# Editing a minibinder against a bacterial endonuclease/exonuclease/phosphatase domain protein

The starting design is a 70-residue minibinder that lays its first helix across a bacterial endonuclease/exonuclease/phosphatase domain-containing protein.

Target sequence: MRLRLLHALLFAALGAACSTPRADPVTVLNWNTYLMFSGREHLAEATEWIRALGPDIAAFQEVPTGSEAAWHELAAGWGHEHAASLKDHGYPVALSSRFPIEVVERRVEGFHHGYLHARSAGFDLLLVHFWPTRTHEAEVVAELAAELVEQGRAVIVLGDFNSPIRLDEPHFAALGYEGETIEGEKRIDYRMTDAFLDRGFVDLIHAHAPEASYSFSSPALIPRWRDSLEEVYATRRRIDFVFADEQTAKRVLDAAIITDDATVGQWSDHYPMWVRLPRP

Starting binder: STKGLSWRGELVLKYIVMEGEDENGNFDLEGVYEIIKESANEPVTKEKFDETINSEEDALDGIIKLFKKI

Here is the predicted structure of the unmutated complex.
């Protein structure tokens, strides 16, 4: 009786194995926290929101916890038992994960903020927080990312790039933004994000949610940096991205920017974004 | 406000204020000059920098005035 049932299950498994996914997908969150959610004013609310979202991997910018141990304790608040921070001072990028983290490199030299190269869930993760005018920072990270792809790695580059992307030109045209004067001509400087696009990296938000046109700024900048909601709406644009190599990008299931101004838009001046994909 | 600033200039200004203003409202003006010199699309001389900063009573107002010009 049990042997015949086992043979029937074997037939079903063979049929399913030709088309069945191997593992549950993971959700990767990217969020510039604005000094841990408006200087910690909204930390408790944001912690509950992150927990409810349930990301498997979370990448953050502007996370001055003072130590990796303090970061680890904070990340436990949304169920991540693995955590790594770039540095103990300034405005670090930081990673938390449901999976073990291998830190490959903490790089500060030659950068204003630095980058974290880590591995988790089978991905190489390059967490960035570029300075707005330092194109060379993006070139260094883009070259490293391309080298990792040549080695056969699944590579995700994510964070705050502090740069526009040429894929958003329709959005800039709708806002009437022409850029700045460079050599006597108005233009938008795309070099920091072109460094990734030119090396075959895919903007995952744009590929899966092409109508998502802004990640900065939220109303959290009112009144200090924005006078009104009208000014927020006139100046918002994407400067936060999740890039992946072409093979990894083909496997992405979904991606979004979350722009709820009743919640996340009050807690940070950047909106959170996530992508969902199977492990490699 | 974004009025009169490029989007790139706005971000640099925000970081200068966030990272560089002390509890008394003072800045490391030598460090600010180096950032502006690196960030500007056209050369900014130390003389022009100093003249603009000194045209305002408050260092922050002088810094904002510089960013509206570049």
């Amino acid at each position: 009786m049990r042997l015949r049932l086992l043979h029937a299950l074997l037939f079903a498994a063979l049929g399913a194995a030709c088309s069945t996914p191997r593992a549950d997908p993971v959700t990767v969150l990217n969020w510039n926290t604005y000094l841990m959610f408006s200087g910690r004013e909204h930390l408790a609310e944001a912690t509950e929101w992150i927990r409810a979202l349930g990301p498997d991997i979370a990448a953050f910018q502007e996370v001055p916890t003072g130590s990796e141990a303090a970061w680890h304790e904070l990340a436990a608040g949304w169920g991540h038992e693995h955590a790594a921070s770039l540095k103990d001072h300034g405005y670090p990028v930081a990673l938390s994960s449901r999976f073990p983290i291998e830190v490959v490199e903490r790089r500060v030299e030659g950068f204003h903020h630095g980058y974290l190269h880590a591995r988790s869930a089978g991905f190489d993760l390059l967490l960035v927080h570029f300075w707005p005018t330092r194109t060379h920072e993006a070139e260094v990270v883009a070259e490293l990312a391309a080298e990792l792809v040549e080695q056969g790695r699944a590579v995700i580059v994510l964070g705050d790039f502090n740069s526009p992307i040429r894929l958003d030109e329709p959005h800039f045209a709708a806002l009437g933004y022409e850029g700045e004067t460079i050599e006597g001509e108005k233009r938008i400087d795309y070099r920091m994000t072109d460094a990734f696009l030119d090396r075959g990296f895919v903007d995952l938000i744009h590929a899966h949610a092409p109508e998502a046109s802004y990640s900065f700024s939220s109303p959290a900048l009112i009144p200090r940096w924005r006078d009104s909601l009208e000014e927020v709406y006139a100046t918002r644009r994407r400067i936060d991205f999740v890039f992946a190599d072409e093979q990894t990008a083909k496997r992405v299931l979904d991606a979004a920017i979350i722009t709820d101004d009743a919640t996340v838009g009050q807690w940070s001046d950047h909106y959170p974004m996530w992508v969902r994909l199977p492990r490699p | 406000s974004t009025k009169g600033l490029s989007w790139r200039g706005e971000l640099v200004l925000k970081y200068i204020v966030m990272e560089g203003e002390d509890e008394n409202g003072n800045f490391d003006l030598e460090g600010v000059y180096e950032i502006i010199k690196e960030s500007a699309n056209e050369p900014v001389t130390k003389e022009k920098f100093d003249e603009t900063i000194n045209s305002e009573e408050d260092a922050l107002d002088g810094i904002i005035k510089l960013f509206k010009k570049i």

All structures and binding outcomes here are computer predictions, based on how a model rates the interface, and none is measured. Residues numbered above 70 belong to the target, and lower numbers belong to the binder unless stated otherwise.

At the start of the binder's first helix, Trp7 rests among the target's Phe172, Leu175 and Tyr177, while Arg8 and Glu10 form salt bridges. Further along, Leu11 and Val12 meet Pro132, and Leu13, Lys14 and Val17 gather around Trp225. Tyr15 hydrogen-bonds to the target's His129, Asp160 and Asn162. The second helix and the following loop add contacts around Trp131 and Arg134.

Each round edits the best design so far, called the parent.

## 1. Positions 7 and 41

The first round puts phenylalanine in place of Trp7 and glutamate in place of Asn41. Trp7 lies against the target's Phe172, Leu175, Tyr177, Thr235 and Arg237, and Asn41, in a loop, hydrogen-bonds to the backbone of Thr181.

The pair is predicted to be tolerated, with no real gain, so the parent stays. Phe7 keeps Arg237 but otherwise finds different partners, Phe216 and Ile239. Glu41 touches Ile182 and bonds to the backbone of Glu183, while Glu10 loses its salt bridge to Arg237. Gains and losses seem to cancel.

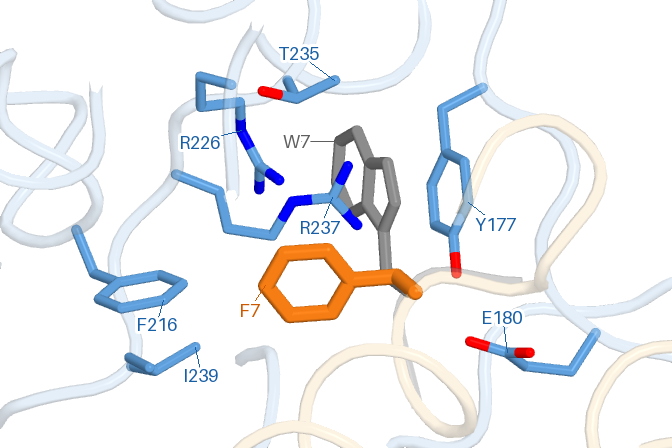
Phenylalanine in place of Trp7 near the target's Tyr177, Phe216 and Arg237, with the old side chain gray, the new one orange and target residues blue. The close-ups each come from a single predicted structure, whose polar contacts are dashed; some don't hold up in repeat predictions, and the text doesn't count them.

## 2. Positions 2, 12 and 38

Aspartate goes in place of Thr2, tryptophan in place of Val12 and tyrosine in place of Glu38. In the parent, Thr2 only grazes the target's Arg226 and Glu231, Val12 sits against Pro132, and the loop residue Glu38 forms a salt bridge with Arg134.

The modelled interface deteriorates sharply, and the edits are dropped. The variant cannot be placed reliably, so there are no new contacts to read. Tryptophan may be too bulky beside Pro132, though the other edits could share the blame.

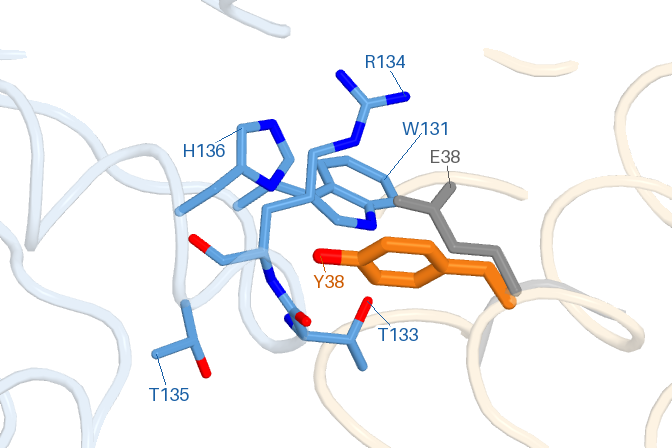
Tyrosine in place of Glu38, overlaid on the parent's pose beside the target's Thr133, Arg134 and Thr135.

## 3. Positions 13, 15 and 19

The first helix receives methionine in place of Leu13 and lysine in place of both Tyr15 and Glu19. Leu13 touches the target's Trp225. Tyr15 supplements its hydrogen bonds by packing against His113, Trp131 and Pro132, and Glu19 leans on Tyr91 and bonds to His112 and His113.

This combination is predicted to be severely damaging and is discarded. No trustworthy bound arrangement emerges. Lysine probably cannot stand in for tyrosine's flat ring and hydroxyl, and reversing the charge at position 19 may upset the bonds to the histidines.

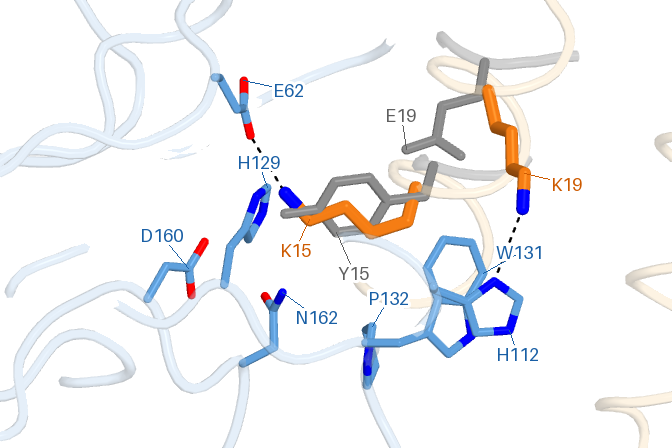
Lysine in place of Tyr15 and of Glu19, with the target's His112, His129, Asp160 and Asn162.

## 4. Positions 7 and 8

Next come valine in place of Trp7 and asparagine in place of Arg8. Trp7 covers the patch around the target's Tyr177. Arg8 touches Thr133 and pairs with Glu180 and Asp189, but also lies near the positive Arg191.

The modelled interface holds about level, and the parent is retained. Val7 still contacts Tyr177 and Arg237, Asn8 hydrogen-bonds to Asp189, and both make backbone hydrogen bonds to Glu180. These bonds, along with less repulsion from Arg191, may offset the lost packing and salt bridges.

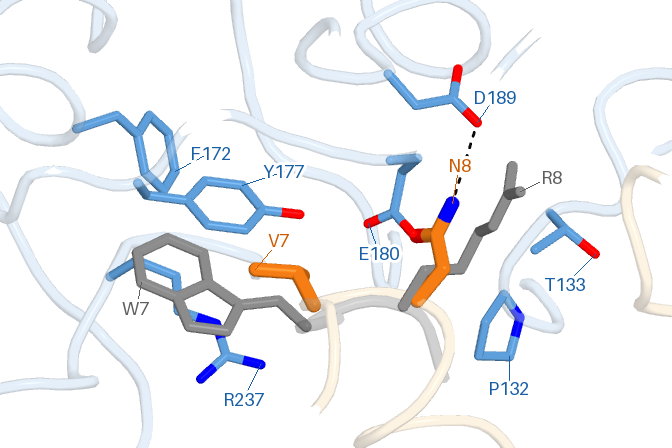
Valine in place of Trp7 and asparagine in place of Arg8, near the target's Tyr177, Glu180 and Asp189.

## 5. Positions 7, 8 and 10

This round combines leucine in place of Trp7, asparagine in place of Arg8 and aspartate in place of Glu10. The old residues respectively cover the Tyr177 patch, pair with Glu180 and Asp189, and pair with Arg226 and Arg237.

Together the edits are predicted to be tolerated, which leaves the parent unchanged. Leu7 reaches the target's Phe172, Tyr177 and Arg237, Asn8 stays against Thr133 and Glu180, and Asp10 keeps both salt bridges. A smaller hydrophobic residue and a shorter acid apparently suffice here.

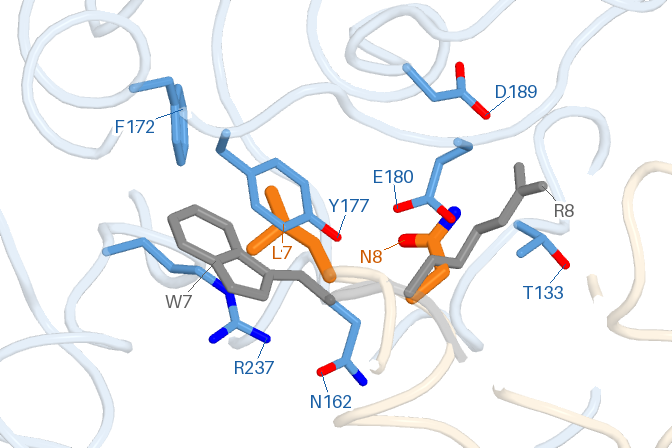
Leucine in place of Trp7 and asparagine in place of Arg8, near the target's Phe172, Tyr177 and Glu180.

## 6. Positions 6, 7 and 8

Here the binder takes histidine in place of Ser6, threonine in place of Trp7 and asparagine in place of Arg8. Ser6, just ahead of the helix, hydrogen-bonds to the target's Glu180, which also pairs with Arg8. Trp7 spans the Tyr177 patch.

Predicted binding deteriorates greatly, and nothing is kept. His6 makes a backbone hydrogen bond to Arg237, Thr7 touches only Glu180, and Asn8 sits much as in round 5. Since Asn8 is tolerated in two other variants, suspicion falls on the larger residue at position 6, the lost hydrophobic packing at position 7, or both.

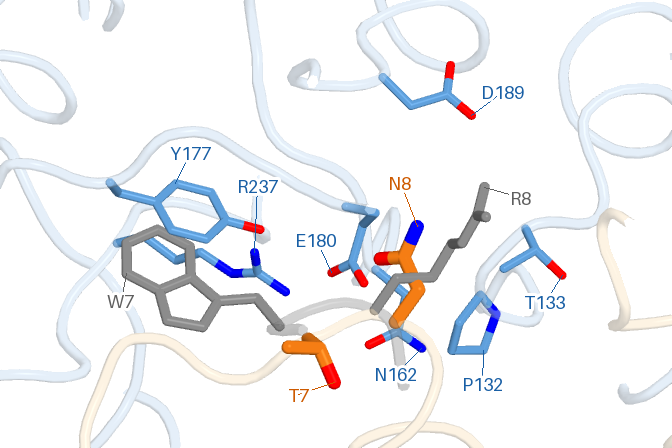
Threonine in place of Trp7 and asparagine in place of Arg8, with the target's Thr133, Tyr177 and Glu180.

## 7. Positions 2 and 7

The edits are valine in place of Thr2 and methionine in place of Trp7. Thr2, in the opening loop, skims the target's Arg226 and Glu231, while Trp7 stretches from Phe172 and Leu175 to Arg237.

The modelled interface improves, and this variant becomes the parent. Val2 settles against Trp225. Met7 retains all of tryptophan's packing partners except Leu175 and adds a backbone hydrogen bond to Tyr177. Flexible methionine may fit the patch more easily, and valine may bury extra nonpolar surface, but their contributions cannot be separated.

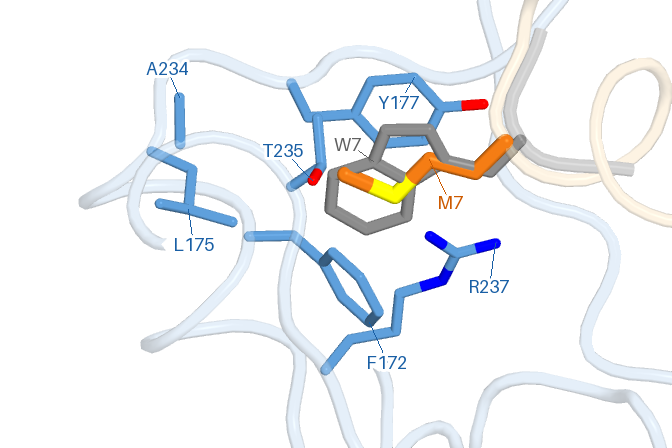
Methionine in place of Trp7 among the target's Phe172, Tyr177, Thr235 and Arg237.

## 8. Positions 7, 10 and 35

The new parent receives lysine in place of Met7, asparagine in place of Glu10 and threonine in place of Ile35. Met7 occupies the Tyr177 patch, Glu10 pairs with Arg226 and Arg237, and Ile35, on the second helix, touches Trp131.

The set is predicted to be highly damaging, so the parent stands. The model finds no dependable placement. Adding a positive charge and removing a negative one beside the target's arginines plausibly causes repulsion, and threonine offers Trp131 less nonpolar surface.

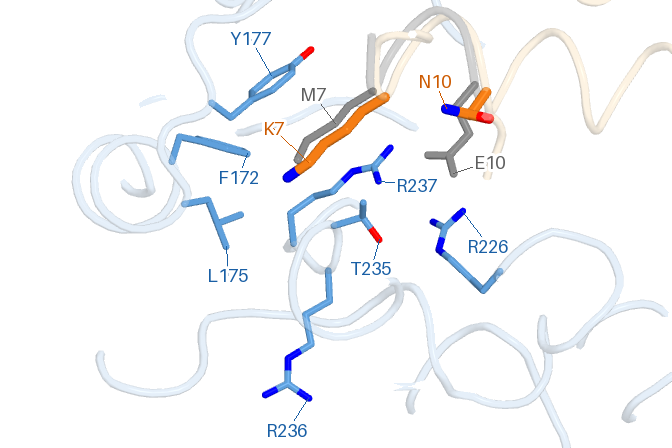
Lysine in place of Met7 and asparagine in place of Glu10, overlaid on the parent's pose near the target's Tyr177, Arg226 and Arg237.

## 9. Positions 6, 12 and 15

This variant has tryptophan in place of Ser6, tyrosine in place of Val12 and phenylalanine in place of Tyr15. Ser6 touches Glu180 and Val12 touches Pro132. In this parent, Tyr15 hydrogen-bonds to the target's Glu62, His129, Asp160 and Asn162.

A steep deterioration of the modelled interface rules the variant out, and its position on the target is uncertain. Phenylalanine lacks tyrosine's hydrogen-bonding hydroxyl, a likely cost, but crowding by the two other large rings could also explain the result.

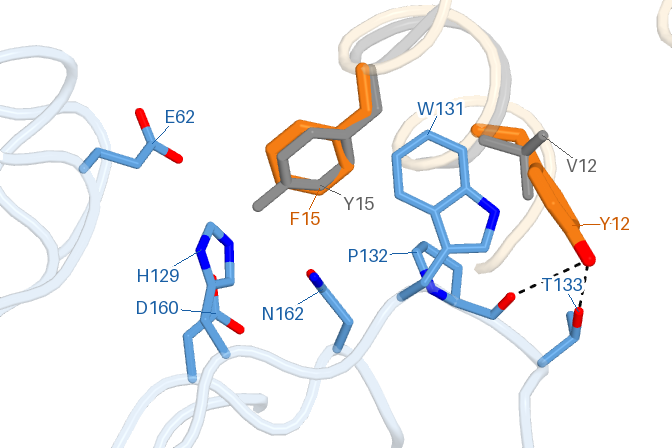
Phenylalanine in place of Tyr15 and tyrosine in place of Val12, with the target's His129, Pro132 and Asp160.

## 10. Positions 6, 12 and 17

Histidine goes in place of Ser6, threonine in place of Val12 and isoleucine in place of Val17. The outgoing residues contact the target's Glu180, Pro132 and Trp225, respectively.

These edits are predicted to be strongly damaging and are set aside. His6 hydrogen-bonds to Glu180 and Ile17 keeps Trp225, but Thr12 hardly reaches Pro132. Leu13 also loses Trp225, and Lys14 loses Leu221. Looser packing may matter, although contacts gained elsewhere make the size of the drop hard to explain. Both variants containing His6 fare poorly, but neither isolates it.

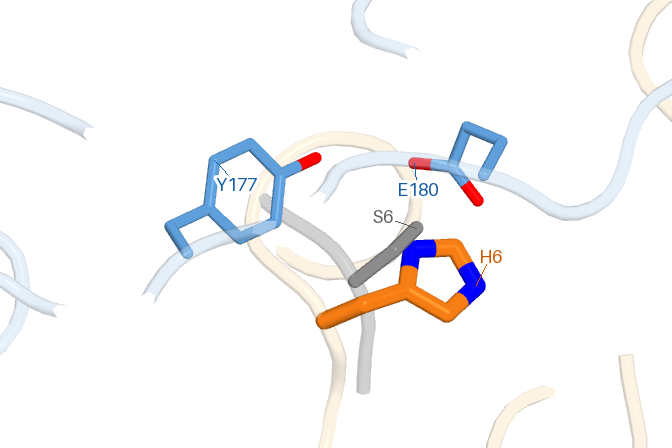
Histidine in place of Ser6 beside the target's Tyr177 and Glu180.

## 11. Positions 8, 20 and 38

The round brings lysine in place of Arg8, phenylalanine in place of Gly20 and aspartate in place of Glu38. Arg8 pairs with the target's Glu180 and Asp189, and Glu38 with Arg134. Gly20, late in the first helix, has no consistent partner.

The trio is predicted to be advantageous and is carried forward as the parent. Lys8 preserves both salt bridges, Phe20 lies against His112, and Asp38 merely brushes Thr133. Ile16 now meets Trp131 and Ile35 meets His112, while Val2 loses Trp225, Met7 loses Phe172 and Glu10 loses its bridge to Arg237. The added packing around His112 and Trp131 may outweigh those losses, though no single edit can be credited.

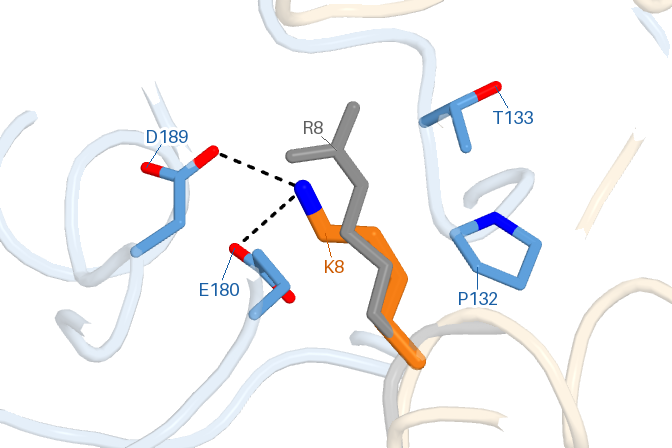
Lysine in place of Arg8 with the target's Thr133, Glu180 and Asp189.

## 12. Positions 7 and 55

Phenylalanine in place of Met7 is paired with aspartate in place of Ser55. Met7 touches the target's Tyr177, Thr235 and Arg237, whereas Ser55, on the third helix, makes no lasting contact.

The modelled interface is about as good as before, so the parent remains. Phe7 turns to Phe216, Arg237 and Ile239, as in round 1, and Asp55 finds no partner. One hydrophobic patch appears to substitute for the other.

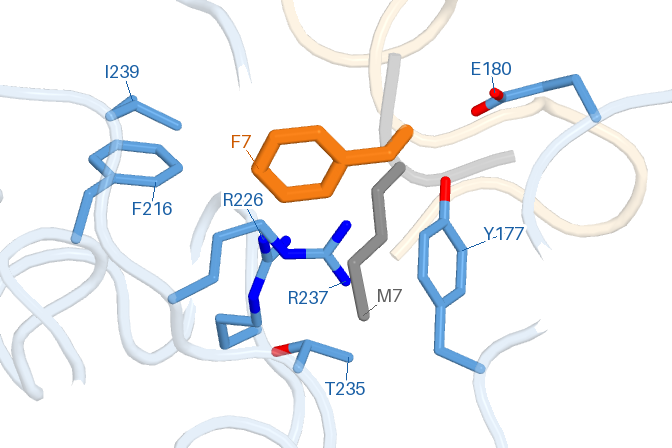
Phenylalanine in place of Met7 near the target's Glu180, Phe216 and Ile239.

## 13. Positions 2, 7 and 41

Threonine in place of Val2 and glutamine in place of Asn41 accompany phenylalanine in place of Met7. In this parent Val2 has no stable contact, Asn41 touches the target's Ile182, and Met7 lies by Tyr177.

The changes are predicted to be tolerated but do not displace the parent. Thr2 grazes Trp225, Gln41 bonds to the backbone of Thr181, and Phe7 again meets Phe216, Arg237 and Ile239. Lys8 loses its salt bridge to Glu180 and gains a bond to the backbone of Pro132. Valine at position 2 seems dispensable in this setting.

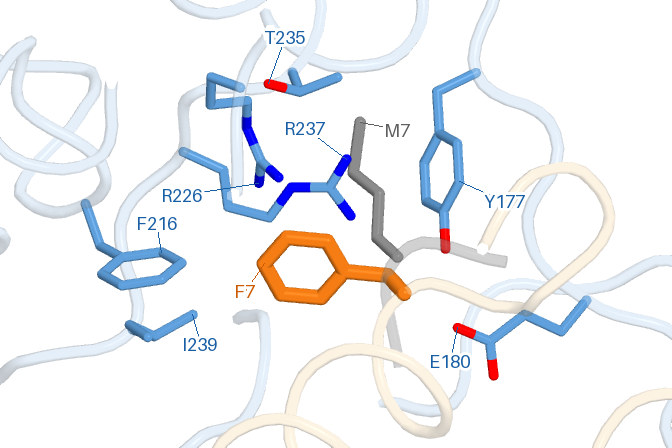
Phenylalanine in place of Met7 with the target's Tyr177, Phe216 and Arg237.

## 14. Positions 7 and 53

Now phenylalanine in place of Met7 comes with methionine in place of Ile53. Met7 rests on the target's Tyr177, Thr235 and Arg237, and Ile53, on the third helix, has no regular partner.

Predicted binding scarcely moves, and neither edit is adopted. Phe7 and Lys8 rearrange as in round 13, and Met53 stays out of the interface. The repetition suggests that phenylalanine is a roughly equal alternative at position 7.

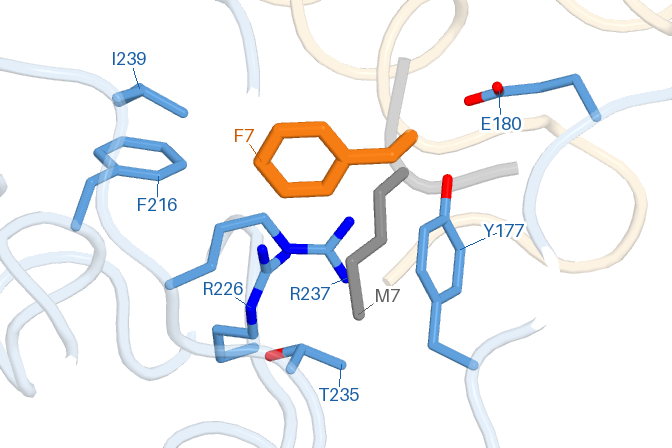
Phenylalanine in place of Met7 beside the target's Phe216, Thr235 and Ile239.

## 15. Positions 6 and 12

Threonine in place of Ser6 and isoleucine in place of Val12 each add one carbon. The old side chains touch the target's Glu180 and Pro132, respectively.

The pair is predicted to be tolerated without clear benefit, and the parent is kept. Both new residues hold the same partners. Elsewhere, Leu11 gains Ile239 while Lys8 loses its bridge to Asp189, among other exchanges. These sites seem to accept slight growth when their chemistry is preserved.

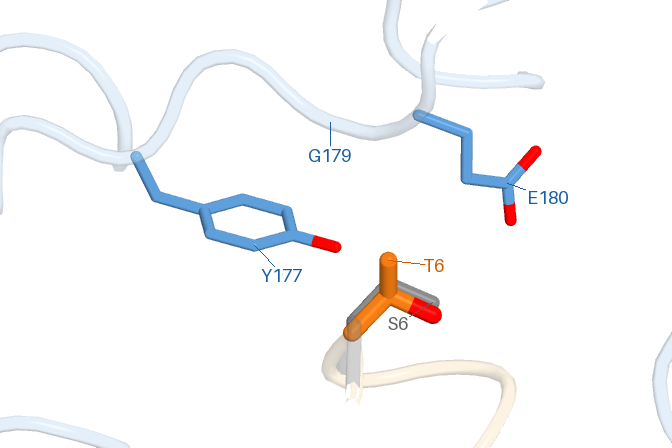
Threonine in place of Ser6 near the target's Tyr177, Gly179 and Glu180.

## The resulting design and what the target favors

The best design overall comes from round 11: SVKGLSMKGELVLKYIVMEFEDENGNFDLEGVYEIIKDSANEPVTKEKFDETINSEEDALDGIIKLFKKI

It carries Val2 and Met7 from round 7, plus Lys8, Phe20 and Asp38. Its interface is modelled with confidence and is predicted to be far better than that of the starting design.

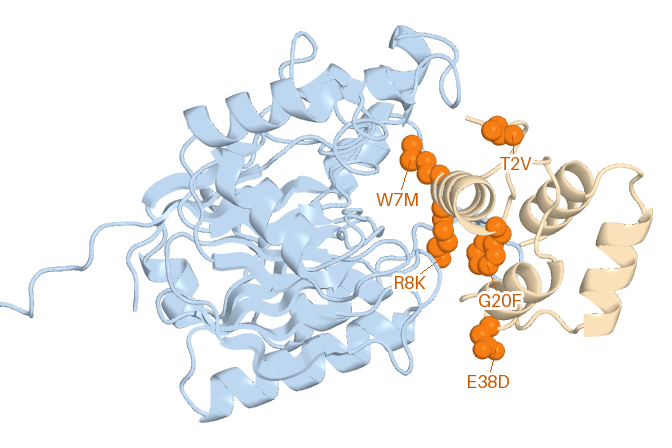
The final complex, with the target pale blue, the binder pale orange and side chains that differ from the start as orange spheres.

The predictions favor an interface carried by the binder's first helix. At its center, Tyr15 hydrogen-bonds to the target's Glu62, His129, Asp160 and Asn162. Nonpolar side chains surround it: Leu11 and a valine or isoleucine at position 12 on Pro132, Leu13 and Val17 on Trp225, and Ile16, Phe20 and the second helix's Ile35 around Trp131 and His112. Position 7 accepts a range of hydrophobic residues, with methionine in the best design, and position 6 suits a small serine or threonine.

The favored charges complement the target, with an acid at position 10 facing Arg226, Lys14 facing Asp269, and Glu19 bonding to His112 and His113. Position 8 takes lysine or arginine beside Glu180 and Asp189, though asparagine can be tolerated.

The predictions disfavor combinations that replace Tyr15, put rings at position 6 or 12, make position 7 or 12 polar, or remove the acid at position 10 or 19. Each of these changes appears only alongside others, so they are best treated as likely hazards whose individual costs remain unknown.